Target, a UPF0158 family protein from Proteinivorax: MSVVASLDEIVEAMELQSDDDSPYLSLKTGEVVVLSAEDIRHAENEEGIATLPDWQKDSVEIAQEVIKDEEENYIPLPSEFVIHEYSIMEAFCYNQEVNIRNQLLNSIQGRGAFRRFKDDIIRFGIADKWYKYKEEALKDIAIQWCKSHNIKYN

Starting minibinder: VSPRDFKRAIFRLLFRFSDDEELYEELIELIEFMLEQAPRRDRRFRRLLARLLRKLRRMRRRFR

The two are predicted to dock like this:
Amino acid sequence: MSVVASLDEIVEAMELQSDDDSPYLSLKTGEVVVLSAEDIRHAENEEGIATLPDWQKDSVEIAQEVIKDEEENYIPLPSEFVIHEYSIMEAFCYNQEVNIRNQLLNSIQGRGAFRRFKDDIIRFGIADKWYKYKEEALKDIAIQWCKSHNIKYN
Amino acid sequence: VSPRDFKRAIFRLLFRFSDDEELYEELIELIEFMLEQAPRRDRRFRRLLARLLRKLRRMRRRFR
């Protein structure tokens, strides 16, 4: 465990996560690589690769390396980010001044919470405050994950 | 500009203008161009750009 993981890349994976993507931490480089479902299909079938843009060929080559890895050099990142996102939003709302806090807490109830929250914080002029709050919360989650796996980070 | 700063700039635009379909088209075209011009040795930036491109294309489909 001599590699140093990139917190920026782990947080980036949290922010850009998608149901179709499979993020991995490389224990050889400390970098995060992300395999799309399309990249995996091309890597497994080896069809149509020559017609892909160069940047997508690079992604397919990485997918081939991860799929063929028999030495556990790649570990999957967790998908728990969705659950944490609502909790982060709720905690942010509780931290606001009372004159807008109840409005925000009401807006995040039920279906469509993130859209209403987004509209509210833009209207209240606190979107930049939210960006910083969310980024720090994601960073803390990435740090705890690294510690629980005895992974050094920078 | 660092990959982190570029990502932050893109996310702030998308947060504020998430319903602007033309913005998604302009950003997609920009990122496609950047991927074609970026040096291959700049692996970190290229990975970010590829991830952003996929995300933007998914978000664009929501306008249909």

All structures and binding outcomes here are computed predictions, and none has been measured experimentally.

## Mutant 1

Substituting F11L, R40M and L48P in the binder is predicted to destabilize the complex greatly. F11 lay against target E15 and L16, loop residue R40 paired with target D54 and D58, and L48 rested on target E12. The mutant cannot be placed reliably, so its contacts are unknown. Proline disrupts helices, making L48P in helix 3 a plausible culprit. The starting design remains the incumbent.

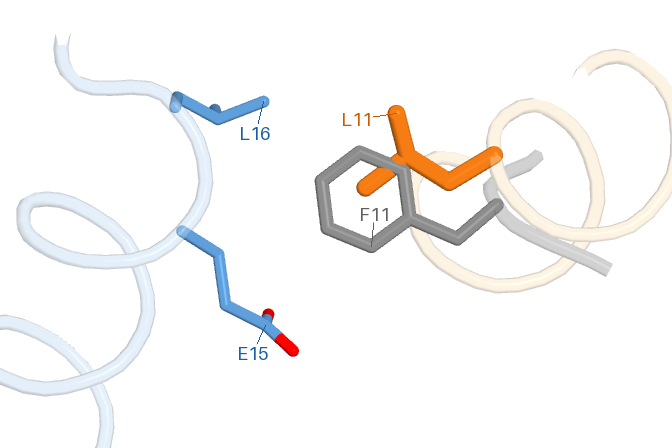
F11L beside target E15 and L16, with the old side chain gray, the new one orange and target residues blue. Dashes in these pictures mark polar contacts in a single prediction; the text follows the consensus of the predictions, so the two can differ.

## Mutant 2

With L48F and K55R, predicted affinity is far lower. The original helix 3 residues touched target E12 and L16, respectively, and no dependable binding mode emerges without them. Both replacements are bulkier, so crowding is possible, though neither is tested alone.

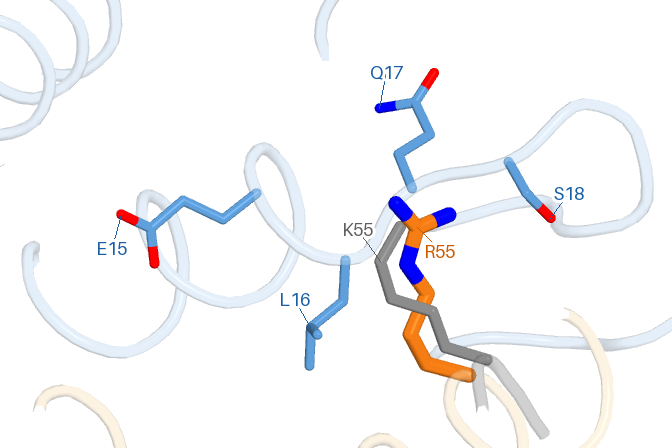
K55R with target E15, L16, Q17 and S18.

## Mutant 3

F11L, R47E and R58K leave predicted affinity about the same. L11 still covers target E15 and L16. The charge reversal at 47 removes salt bridges to target E9 and E31, while K58 trades target S18 and D20 for D19. Binder R51 finds a salt bridge to target E12, which may compensate. The incumbent stays.

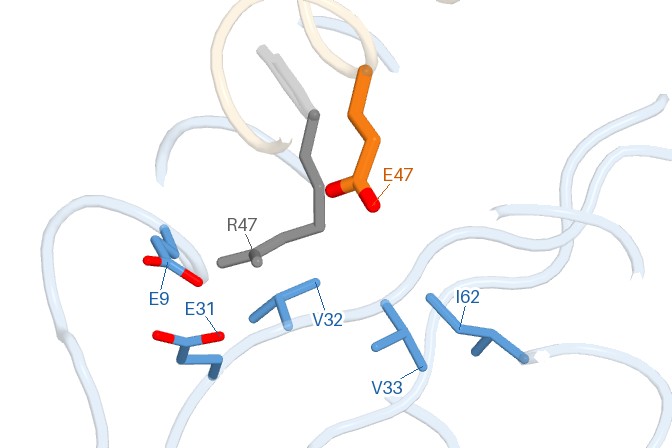
R47E with target E9, E31, V32, V33 and I62.

## Mutant 4

The pair R4Q and A50V is predicted to strengthen binding. In helix 1, Q4 rests against target D8, where arginine formed a salt bridge. In helix 3, V50 meets target W55 as alanine did, and its larger nonpolar surface may cover the indole ring better. Either could be responsible, and both enter the incumbent.

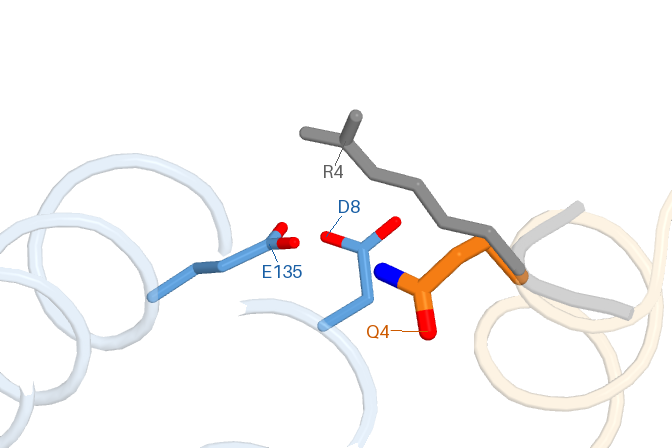
R4Q with target D8 and E135.

## Mutant 5

Adding K7Y, E36A and R54K is computed to be favorable. K7 formed a salt bridge with target E15, whereas Y7 hydrogen-bonds to it and also lies against target E12 and L16. K54 preserves arginine's salt bridge to target D39, adds hydrogen bonds to target S59 and the V34 backbone, and nestles against V34 and W55. Position 36 makes no lasting contact either way, so the richer contacts at 7 and 54 are the likelier explanation. All three are carried forward.

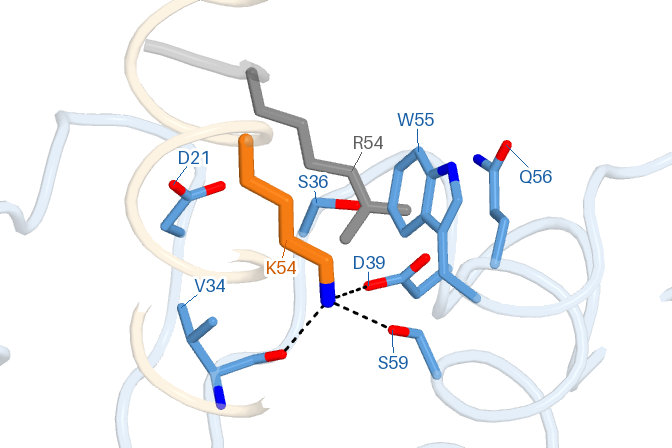
R54K among target D21, V34, S36, D39, W55, Q56 and S59.

## Mutant 6

The mutant carrying L48E and K54Y is expected to be a much weaker binder than the incumbent, and it has no reliable placement. Tyrosine cannot reproduce K54's salt bridge to target D39, and glutamate puts negative charge where L48 grazed target E12. Either could be costly against this acidic surface.

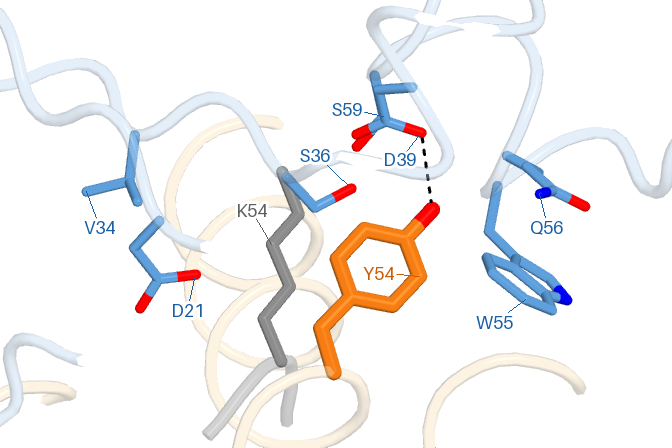
K54Y among target D21, V34, S36, D39, W55, Q56 and S59.

## Mutant 7

Predicted affinity is much lower with F11E and R44A. Where F11 leaned on target E15, E11 brings a like charge close to it. A44 loses arginine's salt bridge to target E12 and only brushes E9. Repulsion and lost attraction probably add up.

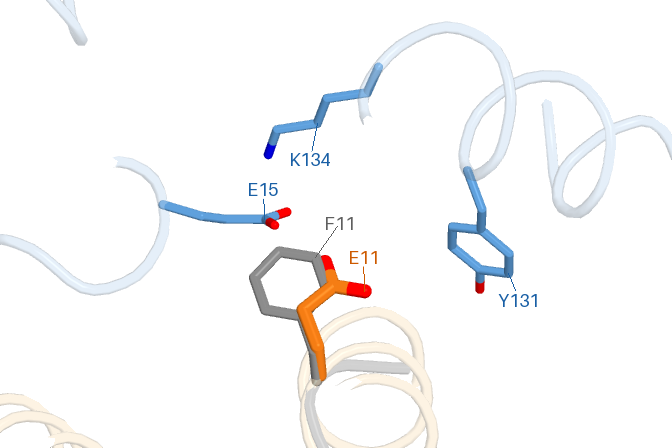
F11E with target E15, Y131 and K134.

## Mutant 8

R43Y, R47Y and K55F together are computed to be highly unfavorable. Both arginines paired with target E31, R47 also reached E9, and K55 lay along target L16. No trustworthy complex forms, perhaps because helix 3 exchanges flexible, positive side chains for bulky, neutral rings.

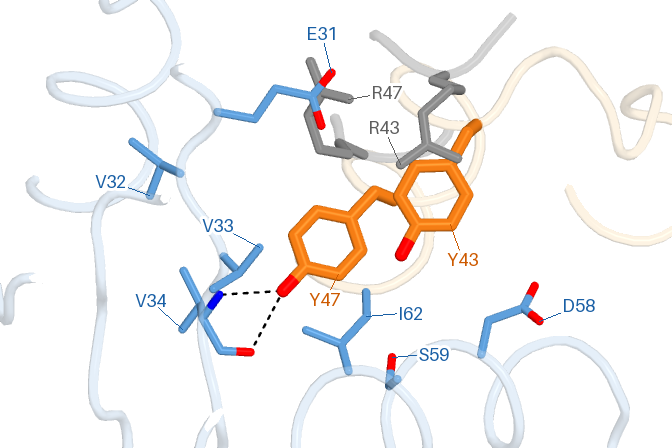
R47Y and R43Y with target E31, V32, V33, V34, D58, S59 and I62.

## Mutant 9

Y7T with F15M is predicted to weaken binding. T7 keeps none of tyrosine's steady contacts with target E12, E15 and L16. M15 still occupies the patch formed by target K118, I121, I122 and Y131, but no longer touches W130. Both helix 1 sites seem to suit an aromatic ring, although their contributions cannot be separated.

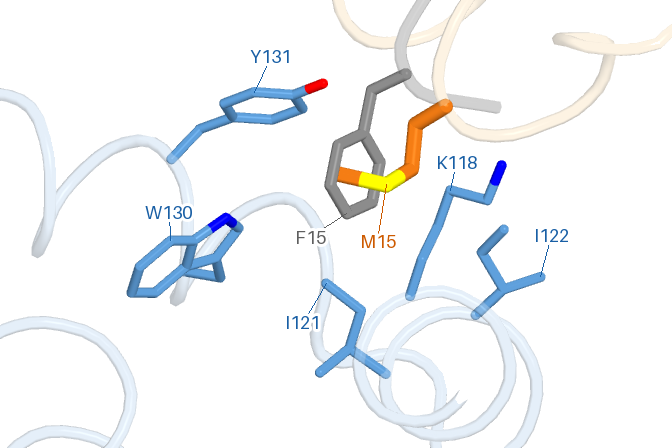
F15M with target K118, I121, I122, W130 and Y131.

## Mutant 10

The combination of Y7L and L53I is predicted to destabilize the complex severely. L7 retains target L16 but gives up E12 and E15, including the hydrogen bond. I53 touches target W55 just as leucine did. The visible losses point toward position 7, though isoleucine is also less favorable in a helix.

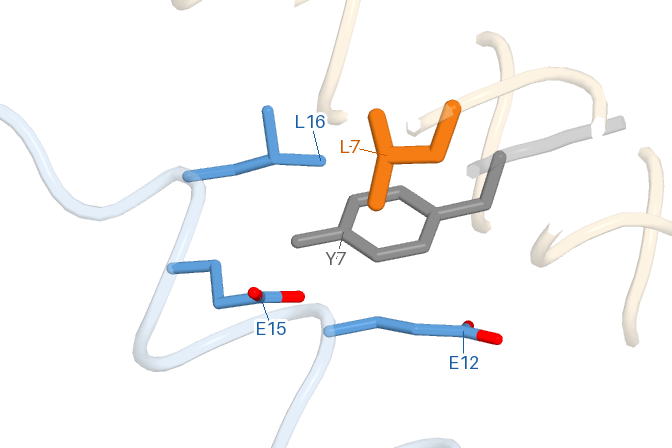
Y7L with target E12, E15 and L16.

## Mutant 11

F11V, L48K and K54R give a far lower predicted affinity. V11 leaves target E15 and just skims L16, while K48 gains a salt bridge to target E12. R54 keeps target D39 and hydrogen-bonds to S36, but loses V34, W55 and S59. Binder Y7 also lets go of target E15. These losses apparently outweigh the new charge pairing.

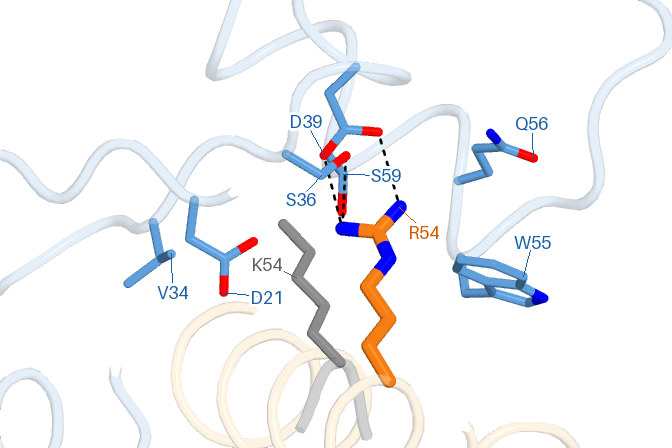
K54R among target D21, V34, S36, D39, W55, Q56 and S59.

## Mutant 12

Introducing R40H, R51Y and K55N is predicted to weaken binding sharply. H40 loses the salt bridge to target D58, and N55 only grazes target L16, which lysine lay against. Y51 fits against target A13, L16 and V34 but cannot replace arginine's salt bridges to E9 and E12. Packing alone seems a poor substitute for positive charge here.

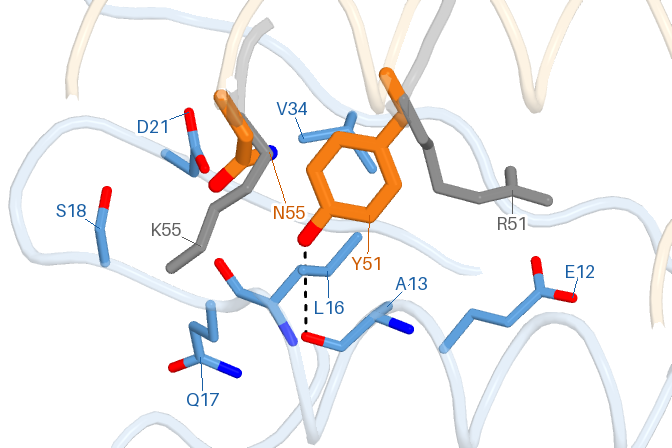
R51Y and K55N with target E12, A13, L16, Q17, S18, D21 and V34.

## Mutant 13

With F11T and L48T, the design is expected to be a stronger binder. T11 makes only glancing contact with target E15 and L16, less than phenylalanine made with E15. T48 sits against target E12 and hydrogen-bonds to it, where leucine hardly reached. Binder R44 also regains a salt bridge to target E9. A small hydroxyl-bearing residue plausibly suits position 48, while the contacts show no clear benefit at 11. This mutant becomes the incumbent.

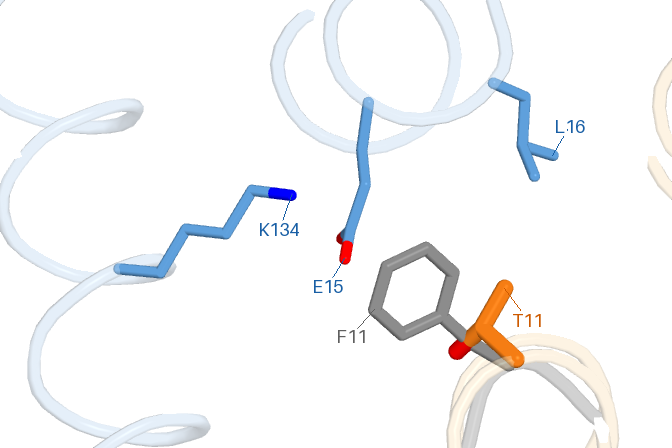
F11T with target E15, L16 and K134.

## Mutant 14

Predicted affinity is lower after R43H and R44I. H43 drops the salt bridge to target E31, and I44 still touches target E9 but cannot pair with it or with E12. This end of helix 3 appears to benefit from positive charge.

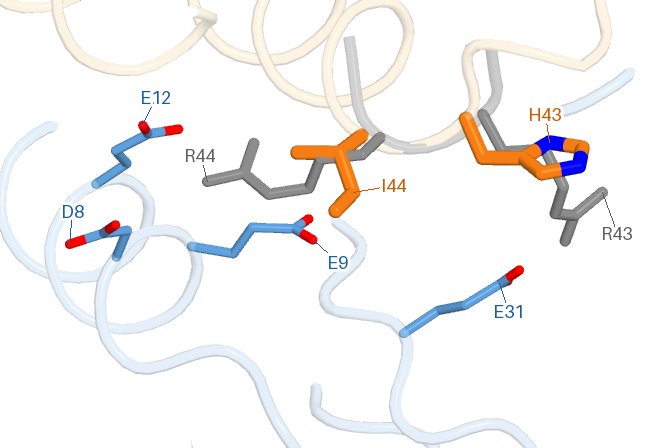
R44I and R43H with target D8, E9, E12 and E31.

## Mutant 15

R44N plus R51T is computed to be very unfavorable, with no credible bound arrangement. Both arginines paired with target E9 and E12, and R51 also hydrogen-bonded to the target V32 backbone. Short, neutral replacements probably leave this acidic pair poorly matched.

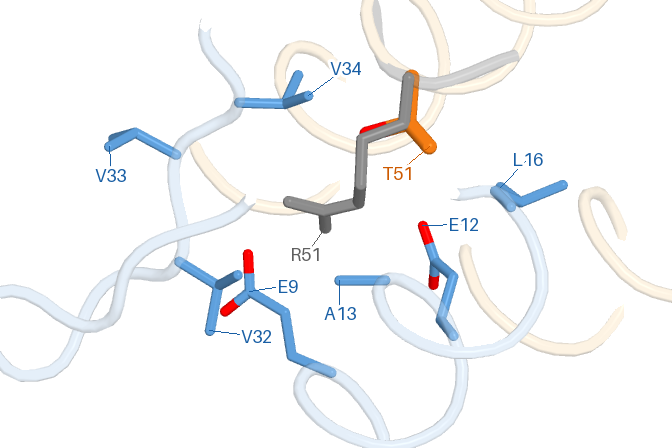
R51T, laid onto the incumbent's pose, with target E9, E12, A13, L16, V32, V33 and V34.

## Mutant 16

The substitutions R8S and R47I are predicted to destabilize the complex strongly, leaving its geometry uncertain. R8 paired with target E135, and R47 with target E9 and E31. Since mutant 3 tolerated glutamate at 47, lost charge there is an incomplete explanation. Losing R8 or placing a branched residue in helix 3 may matter.

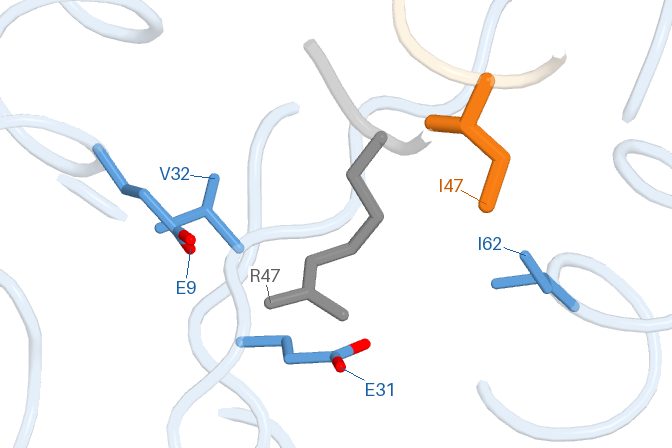
R47I with target E9, E31, V32 and I62.

## Mutant 17

Combining R44N and K54R is expected to give a far weaker binder. N44 loses the salt bridges to target E9 and E12. R54 holds target D39 but again misses V34, W55 and S59, suggesting that the slimmer lysine fits where a guanidinium group does not. The incumbent stays.

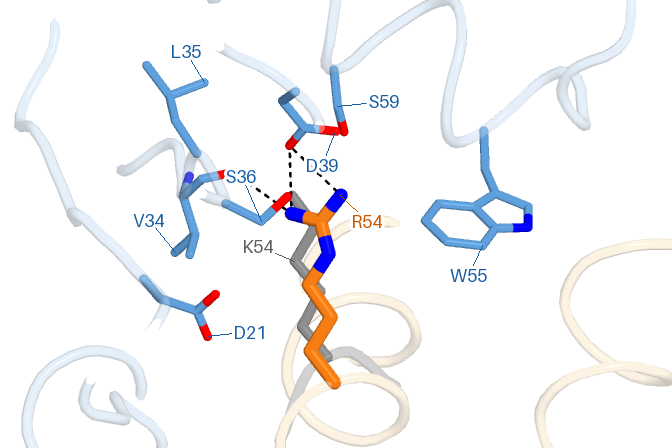
K54R among target D21, V34, L35, S36, D39, W55 and S59.

## What the target wants

Mutant 13 is the best design overall. It carries R4Q, K7Y, F11T, E36A, L48T, A50V and R54K, and its predicted affinity is far higher than that of the starting design.

Final sequence: VSPQDFYRAITRLLFRFSDDEELYEELIELIEFMLAQAPRRDRRFRRTLVRLLKKLRRMRRRFR

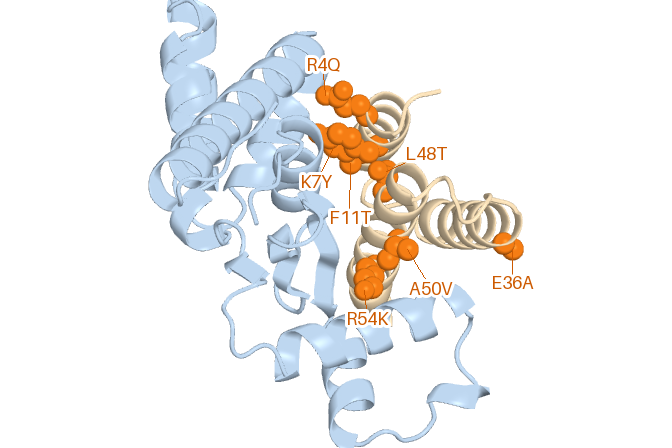
The final complex, with the target pale blue, the binder pale orange and side chains that differ from the start as orange spheres.

The predictions favor a positively charged helix 3 facing the target's acidic surface. Binder R44 and R51 pair with target E9 and E12, while R43 and R47 reach target E31, although R47 can be replaced in at least one combination. Position 54 favors lysine, which combines a salt bridge to target D39 with hydrogen bonds and close packing. Position 48 suits a small hydrogen-bond donor beside target E12. Nonpolar V50 and L53 cover target W55, and K55 lies along target L16.

On helix 1, the predictions favor tyrosine at 7, spanning target E12, E15 and L16, and phenylalanine at 15, in the hydrophobic patch around target I121, I122, W130 and Y131. Binder R8 pairs with target E135, and position 11 can be as small as threonine.

The predictions argue against acidic residues at 11 or 48, proline or a large ring at 48, neutral residues at 44 or 51, and arginine or tyrosine at 54. Every substitution was tested alongside others, so these preferences are inferences from combinations.